The target is a phage gp6-like head-tail connector protein from the Terrabacteria group, possibly a single domain of it. The site is largely helical, with some loop residues, and mixes hydrophobic and small polar side chains.

Target sequence: MSVSSNLLNLVKSSLMISESESFADTELSALIESALTLVKSTGVSDTHLLDHDVQSLVLIYVKTFFGFKGDGSVKELPQAFYFLLKQVSISKGT

The binder is a 120-residue nanobody with the starting sequence: QVQLQESGGGLVQAGGSLRLSCAASGSIAIILNMGWYRQAPGKEREQVAGIYLNGATNYADSVKGRFTISRDNDTVYLQMNSLKPEDTAVYYCAALALLRGSPYGGYEYWGQGTQVTVSS

In silico complex, binder last:
């Protein structure tokens, strides 16, 4: 089972979407991959992508952007996200 | 927007050294990684060195042991030692960054380049 597939189940649970409901799976999977790409771009090793602090980063990212349609409104990641991302990257780069 | 400004290029004799700098400015939330690329006349652009937010580095085989990348906040440096005529190129700074108030996802930014010429 891929890192993305494991995270999809976690994310759906956090959003109160049952595993059998697939209506959002494509959007959620794309957001999860985007979040993982950001995390890896900081130097975090692939072996850490299911660690709880990375899971928290993914959840924050997905909850920020899920349902976003680009209607002129601007969604921003919270300041806590950037702080946590920096801390995770320093601690998990090997 | 993000702007990258390179400096430190110039003319140097073979065996010499140069230190390139690149400062990033603008509405930056976080810079995920930075790097140096080069392009010689008639050749394709190639990565020279990269540095991640966490300090991990990578180098092209052709410069390993001679060049050192380092980063201090939003400024990246390239220390170039034992320079060879084949190191002659335009050197470009690049960064992958998240902007404040932007759509999700990281964006890739490039400097305008600085010329390095190594005479034999």
């Amino acid at each position: 089972m891929s890192v993305s597939s494991n995270l999809l189940n976690l994310v759906k649970s956090s959003l109160m979407i049952s595993e059998s409901e697939s209506f959002a799976d494509t959007e959620l999977s794309a957001l999860i991959e985007s979040a993982l790409t950001l995390v890896k771009s900081t130097g975090v090793s692939d072996t850490h992508l299911l660690d709880h602090d990375v899971q928290s980063l993914v959840l924050i990212y997905v909850k920020t952007f899920f349902g976003f349609k680009g209607d002129g409104s601007v969604k921003e990641l919270p300041q806590a996200f950037y702080f946590l991302l920096k801390q995770v990257s320093i601690s998990k780069g090997t | 927007q993000v702007q990258l400004q390179e400096s430190g290029g110039g003319l140097v004799q073979a065996g010499g050294s140069l230190r390139l700098s690149c400062a990033a400015s603008g509405s930056i939330a976080i810079i995920l990684n930075m790097g140096w690329y080069r392009q010689a006349p008639g050749k394709e652009r190639e990565q020279v060195a990269g540095i991640y937010l966490n300090g991990a580095t990578n180098y092209a085989d052709s410069v390993k042991g001679r060049f050192t990348i380092s980063r201090d906040n939003d400024t990246v440096y390239l220390q170039m030692n034992s320079l060879k005529p084949e190191d002659t190129a335009v050197y470009y700074c690049a960064a992958l960054a998240l902007l404040r108030g932007s759509p999700y996802g990281g964006y890739e930014y490039w400097g305008q380049g600085t010329q390095v010429t190594v005479s034999s």

Numbering is sequential along each chain, not by an antibody scheme. Everything said here about structures and binding comes from computational prediction, not measurement.

Initially, the binder's CDR1 places A29 and I30 against target Y82 and L32 against target S41 and T42, while N33 hydrogen-bonds to the S41 backbone. In CDR2, Y52, L53 and N54 meet the target's S41–G43 stretch. In CDR3, L98 rests on target L38 and Y82, and the G105 backbone hydrogen-bonds to target Y61. All mutations are in the binder, and each mutant is built on the best design so far.

## Mutant 1: Y104W

The predicted effect of Y104W on binding is roughly neutral. In CDR3, tyrosine only grazes target Y61, F65 and F68, and tryptophan likewise grazes S34 and Y61. The larger ring finds no firm packing, and the starting design stays.

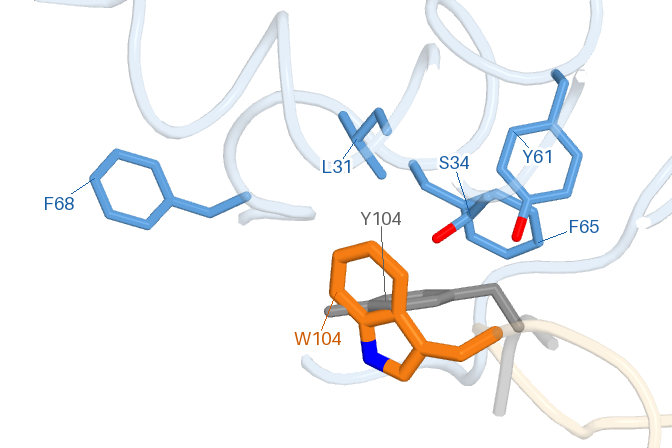
Y104W near target S34, Y61, F65 and F68, with the old side chain gray, the new one orange and target residues blue. Only one of the repeated predictions is pictured each time, with dashes for its possible hydrogen bonds; the text follows the consensus of the predictions, so the two can differ.

## Mutant 2: L32I and Y104V

In simulations of the complex, the L32I/Y104V mutant binds far less favorably than the starting design. No reliable pose emerges. Branching near the backbone may disturb the fit of position 32 against target S41 and T42, or valine may be too short to reach the target's aromatic residues.

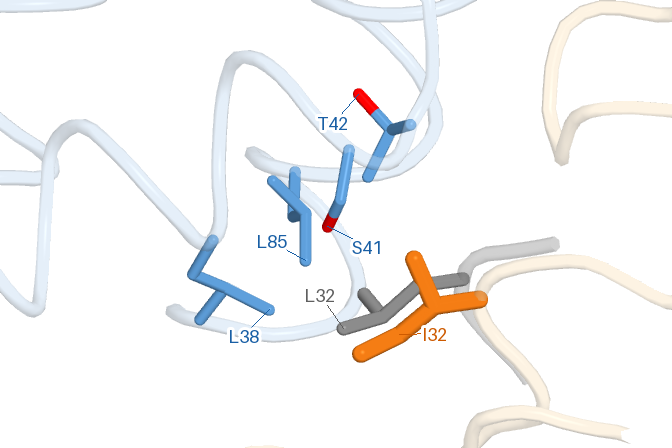
L32I beside target L38, S41, T42 and L85.

## Mutant 3: Y52G and N54G

Predicted affinity following Y52G and N54G is much lower, and the complex cannot be modelled with confidence. The mutations remove a ring lying on target S41–G43 and an amide bonded to the backbone of target G43 and S89. Paired glycines may also loosen CDR2.

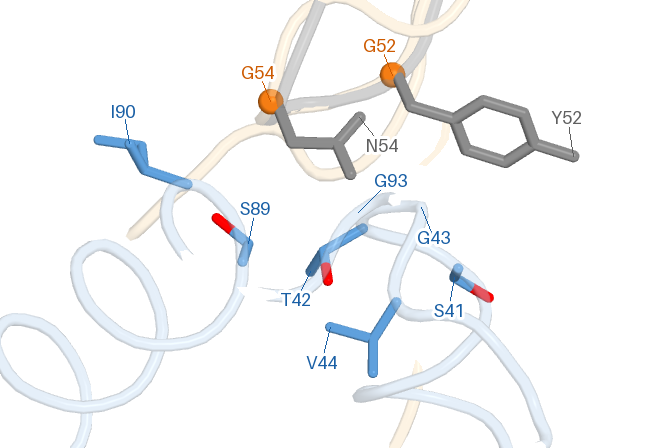
Y52G and N54G, overlaid on the earlier design's pose, with target S41, T42, G43 and S89.

## Mutant 4: L32W and L53R

Together, L32W and L53R are likely to be highly detrimental to binding. Both leucines originally lie against target T42, and the mutant has no dependable pose. A bulky ring or a long, charged side chain may suit that surface poorly, but their effects cannot be separated.

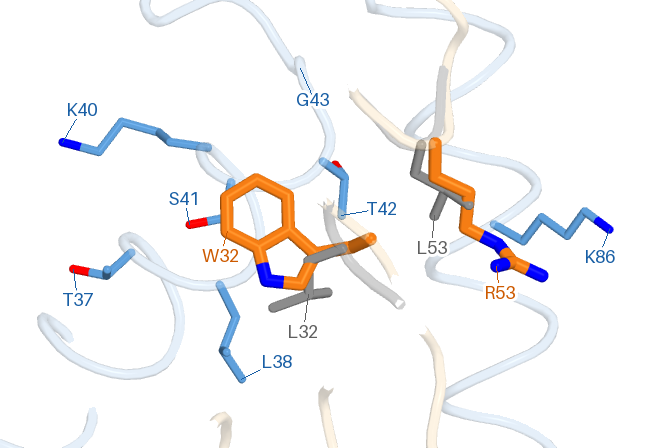
L32W and L53R, superposed on the earlier design's pose, near target L38, S41, T42 and K86.

## Mutant 5: L96W and G101A

The binder bearing L96W and G101A is predicted to stick far worse, with no trustworthy placement. These CDR3 residues originally only brush the target, L96 at S41 and G101 at V74 and E76. Such light contacts do not explain the loss, which may reflect crowding or altered loop shape.

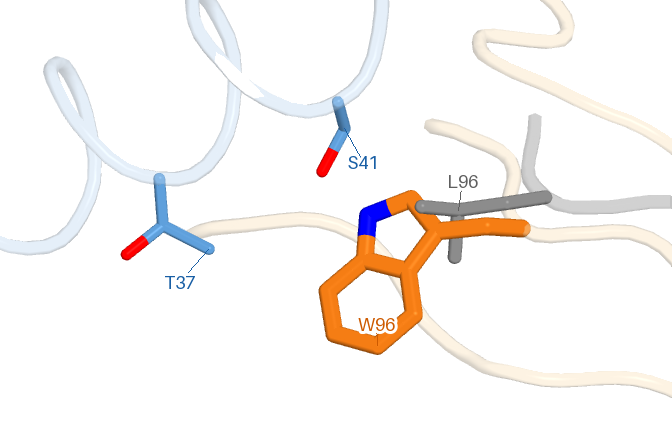
L96W near target T37 and S41.

## Mutant 6: L98W

The computed effect of L98W is strongly negative. Leucine sits against target L38 and Y82, whereas tryptophan yields no reliable complex. The patch is hydrophobic, so size or shape is a likelier problem than polarity.

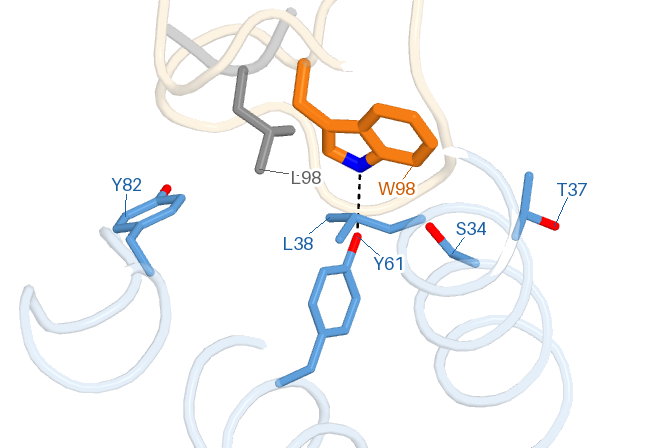
L98W among target L38, Y61 and Y82.

## Mutant 7: L32Y

In simulations, the L32Y mutant binds far less favorably and has no well-defined pose. This single mutation suggests that the space leucine occupies against target S41 and T42 does not accommodate a rigid ring with a polar tip.

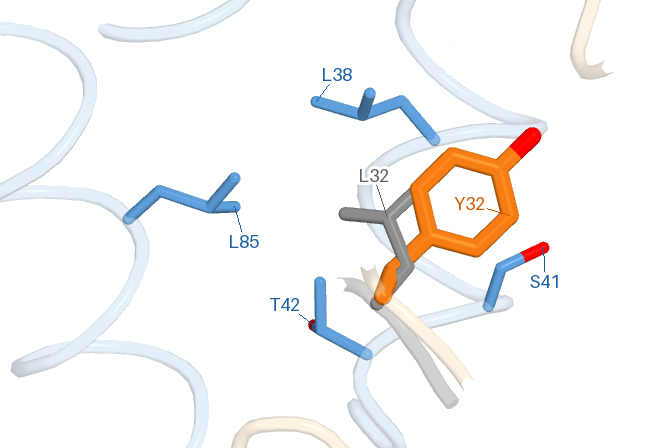
L32Y next to target L38, S41 and T42.

## Mutant 8: A56G and G106M

Predicted affinity following A56G and G106M is higher. Position 56 in CDR2 makes no lasting target contact either way. In CDR3, G106 only skims target L38, whereas methionine packs against T37 and L38, and binder Y104 gains contact with target L31. Flexible methionine plausibly fills unused hydrophobic space, although A56G may also contribute. Both mutations are carried forward.

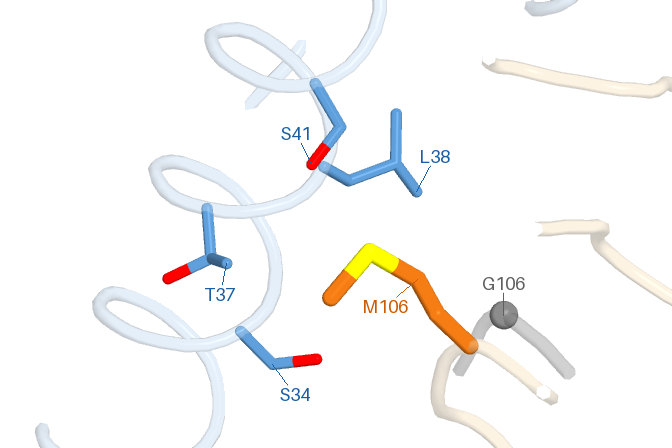
G106M with target S34, T37, L38 and S41.

## Mutant 9: L32F

L32F is likely to be very detrimental relative to the best design so far. Leucine now touches target L38 as well as S41 and T42, but phenylalanine leaves the pose uncertain. As it lacks tyrosine's hydroxyl, the ring itself appears to be the obstacle.

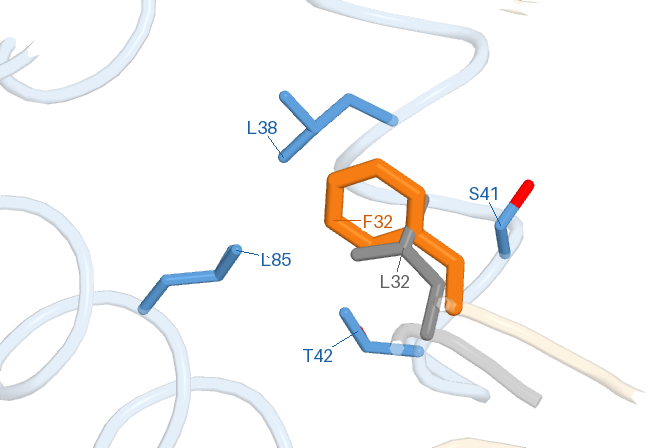
L32F beside target L38, S41, T42 and L85.

## Mutant 10: A97V

The binder bearing A97V is predicted to stick better. Neither alanine nor valine at this CDR3 position has persistent contact with the target, so contacts do not explain the gain. Valine might steady the loop. The mutation is retained.

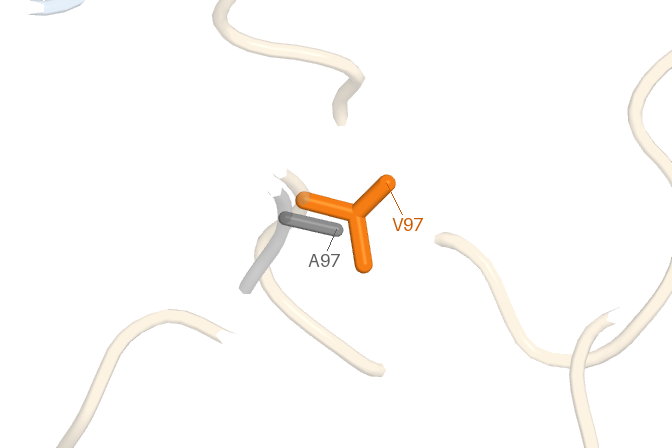
A97V, with no target residue close enough to be drawn.

## Mutant 11: N54S

The predicted effect of N54S is positive. Serine keeps the backbone-to-backbone hydrogen bond with target T42. In place of asparagine's bonds to the G43 and S89 backbones, it bonds to the T42 backbone and, through its own backbone, to S89. Packing shifts from G43 and S89 to S89 and G93. Binder I30 also reaches target L85, and L53 reaches S89, suggesting that the smaller residue lets the loops settle closer. N54S joins the best design so far.

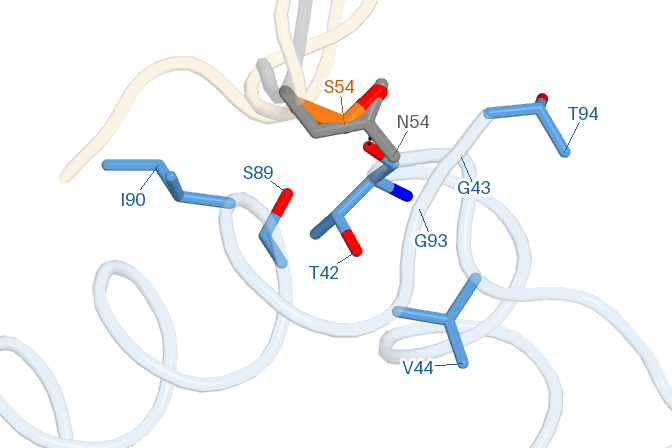
N54S among target T42, G43, S89 and G93.

## Mutant 12: L53Y and L98M

In simulations, the L53Y/L98M mutant binds far less favorably. Y53 loses leucine's backbone bond to target T42 and its S89 contact, gaining L85 packing and a bond to K86. M98 leaves target L38 for Y61, F65 and L77. Binder R100 gains a salt bridge with target E76, but A29, I30 and L32 lose target Y82, L85 and T42, respectively. The interface appears to shift, and the new contacts do not compensate.

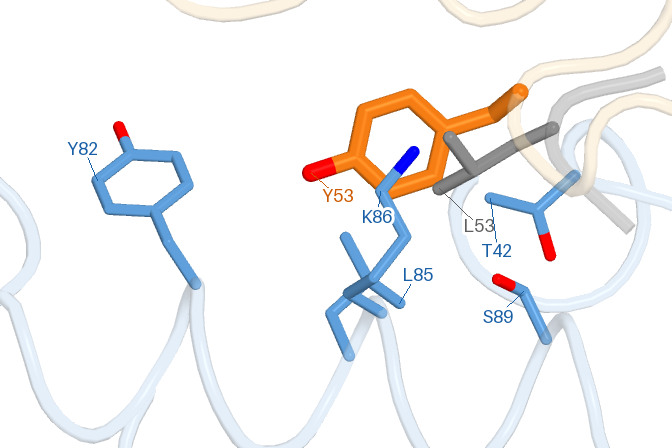
L53Y near target T42, L85, K86 and S89.

## Mutant 13: Y52W and L96N

Computed affinity following Y52W and L96N is lower. W52 keeps target T42 and G43 but loses S41, and N96 gives up leucine's faint S41 contact. Binder M106 moves from target L38 to S41. Weaker hydrophobic packing may be responsible, though neither mutation is isolated.

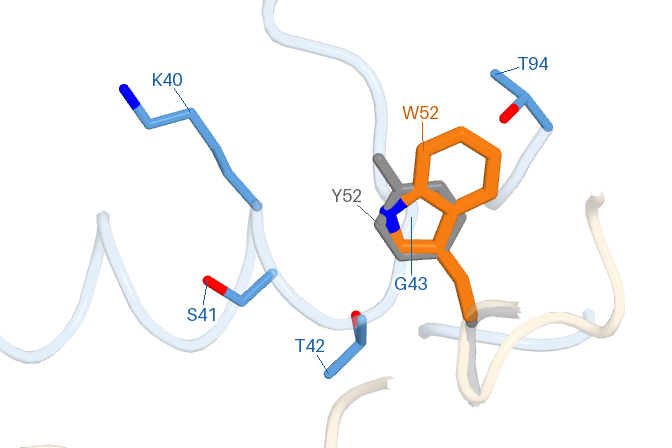
Y52W beside target S41, T42 and G43.

## Mutant 14: S54N and M106L

The S54N/M106L pair is likely to be strongly detrimental to binding. L106 touches target T37 and L38, as methionine does. N54 resumes its earlier bonds, and the contacts of binder I30 with target L85 and binder L53 with target S89 disappear. This mirrors mutant 11 and implicates asparagine, without clearing M106L.

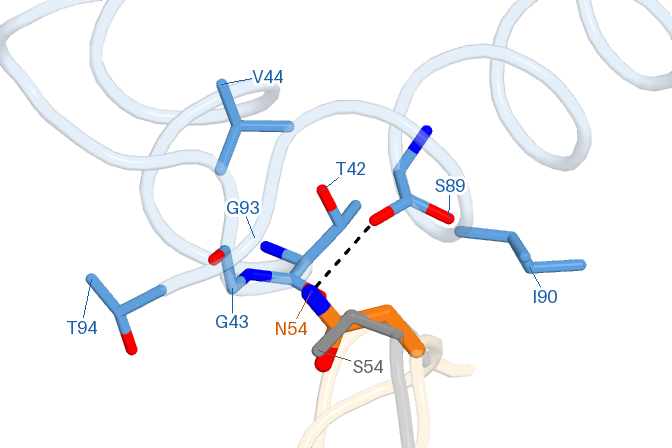
S54N with target T42, G43, S89 and G93.

## Mutant 15: L32I and L96I

The binder bearing L32I and L96I is expected to stick far worse. I32 retains target L38, S41 and T42, while I96 loses a marginal S41 contact. Binder I30 loses target L85, but L98 gains Y82 and M106 gains S41. These modest changes explain little. Mutant 2 also carries L32I, making it a suspect, though it is never tested alone.

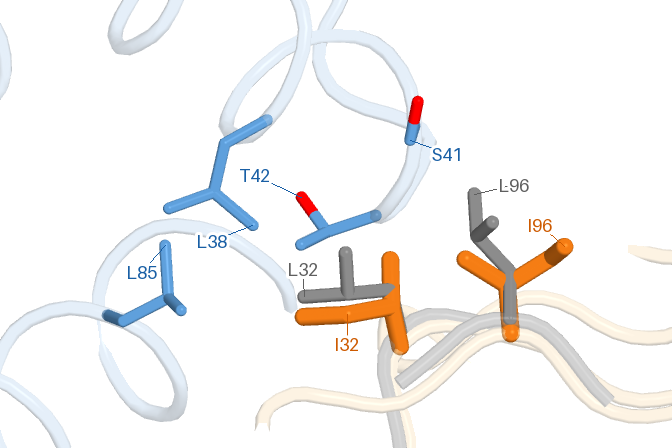
L32I and L96I in the region of target L38, S41, T42 and L85.

## Mutant 16: I30F

The modelled effect of I30F is negative. Phenylalanine keeps isoleucine's contacts with target Y82 and L85 and adds K86, but binder S54 no longer packs against target S89. The ring may nudge CDR2 away from its preferred position.

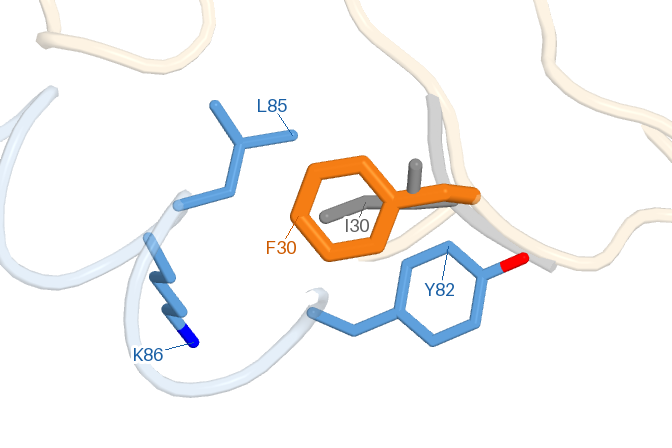
I30F against target Y82, L85 and K86.

## Mutant 17: L98W

In simulations, L98W on the current design binds far less favorably. Leucine packs only against target L38, whereas tryptophan also reaches Y61, L77 and Y82 and hydrogen-bonds to Y82. Binder I30 loses target L85. As in mutant 6, the ring may be too bulky, even though here it makes more contacts.

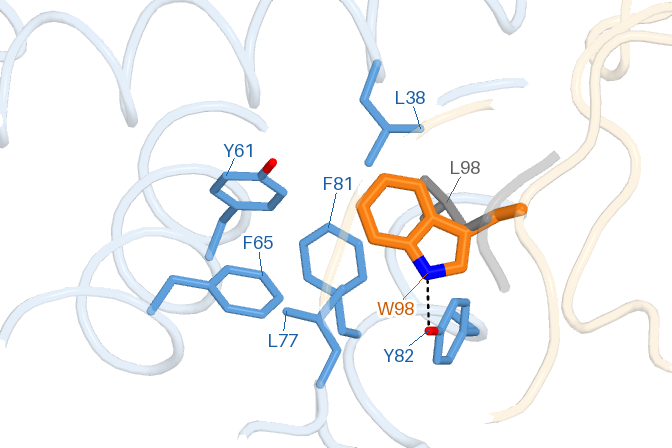
L98W among target L38, Y61, L77 and Y82.

## Mutant 18: S54G

Predicted affinity following S54G is essentially unchanged. Glycine keeps only the backbone bond to target S89. Binder L53 loses its backbone bond to target T42 and picks up L85, which I30 releases. Small size therefore seems to matter more at position 54 than serine's particular bonds, which also casts suspicion on Y52G in mutant 3. Serine stays.

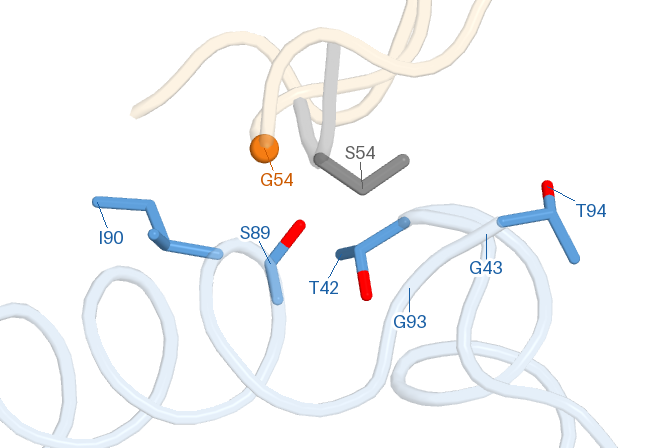
S54G near target T42, G43, S89 and G93.

## Mutant 19: L53Y and Y104H

L53Y with Y104H is likely to be highly detrimental to binding. Y53 keeps target T42 and K86 but loses S89 and the T42 backbone bond. The smaller, more polar H104 keeps only target F65, giving up L31, S34 and Y61. Binder I30 loses target L85, and S54 loses its bond to S89. Either mutation could account for the drop.

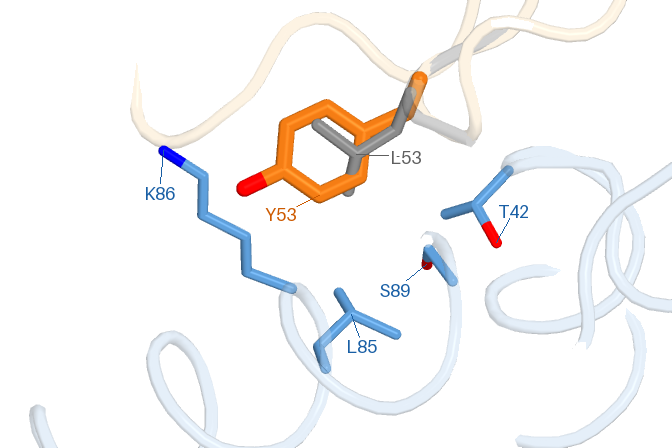
L53Y beside target T42, L85, K86 and S89.

## What the predictions favor

The best design overall is mutant 11, carrying N54S, A56G, A97V and G106M. It has a confidently modelled interface and is predicted to bind far better than the starting design.

Final sequence: QVQLQESGGGLVQAGGSLRLSCAASGSIAIILNMGWYRQAPGKEREQVAGIYLSGGTNYADSVKGRFTISRDNDTVYLQMNSLKPEDTAVYYCAALVLLRGSPYGMYEYWGQGTQVTVSS

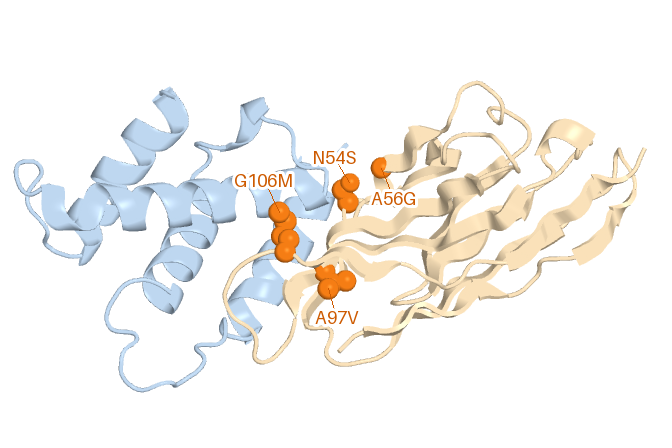
The final complex, with the target pale blue, the binder pale orange and side chains that differ from the start as orange spheres.

The predictions favor compact aliphatic residues at the center of the interface: binder I30 on target Y82 and L85, L32 on L38, S41 and T42, L53 on T42, K86 and S89, and L98 on L38. Binder Y52 covers target S41–G43, with N33 and the CDR2 backbone supplying hydrogen bonds along this stretch. Position 54, beside target S89, is best kept small, as serine or glycine.

In CDR3, the favored arrangement has Y104 across target L31, S34, Y61 and F65, the G105 backbone bonded to Y61, and M106 on T37 and L38, although methionine's benefit is seen only together with A56G. Valine is preferred to alanine at 97 despite lacking steady target contact.

The predictions argue against aromatic rings at 30 and 32, tryptophan at 98 and asparagine at 54. Replacements at 52, 53 and 96 also fare poorly, though only in combinations. Added contacts from a larger side chain are no guarantee of better predicted binding, particularly when neighboring residues lose theirs.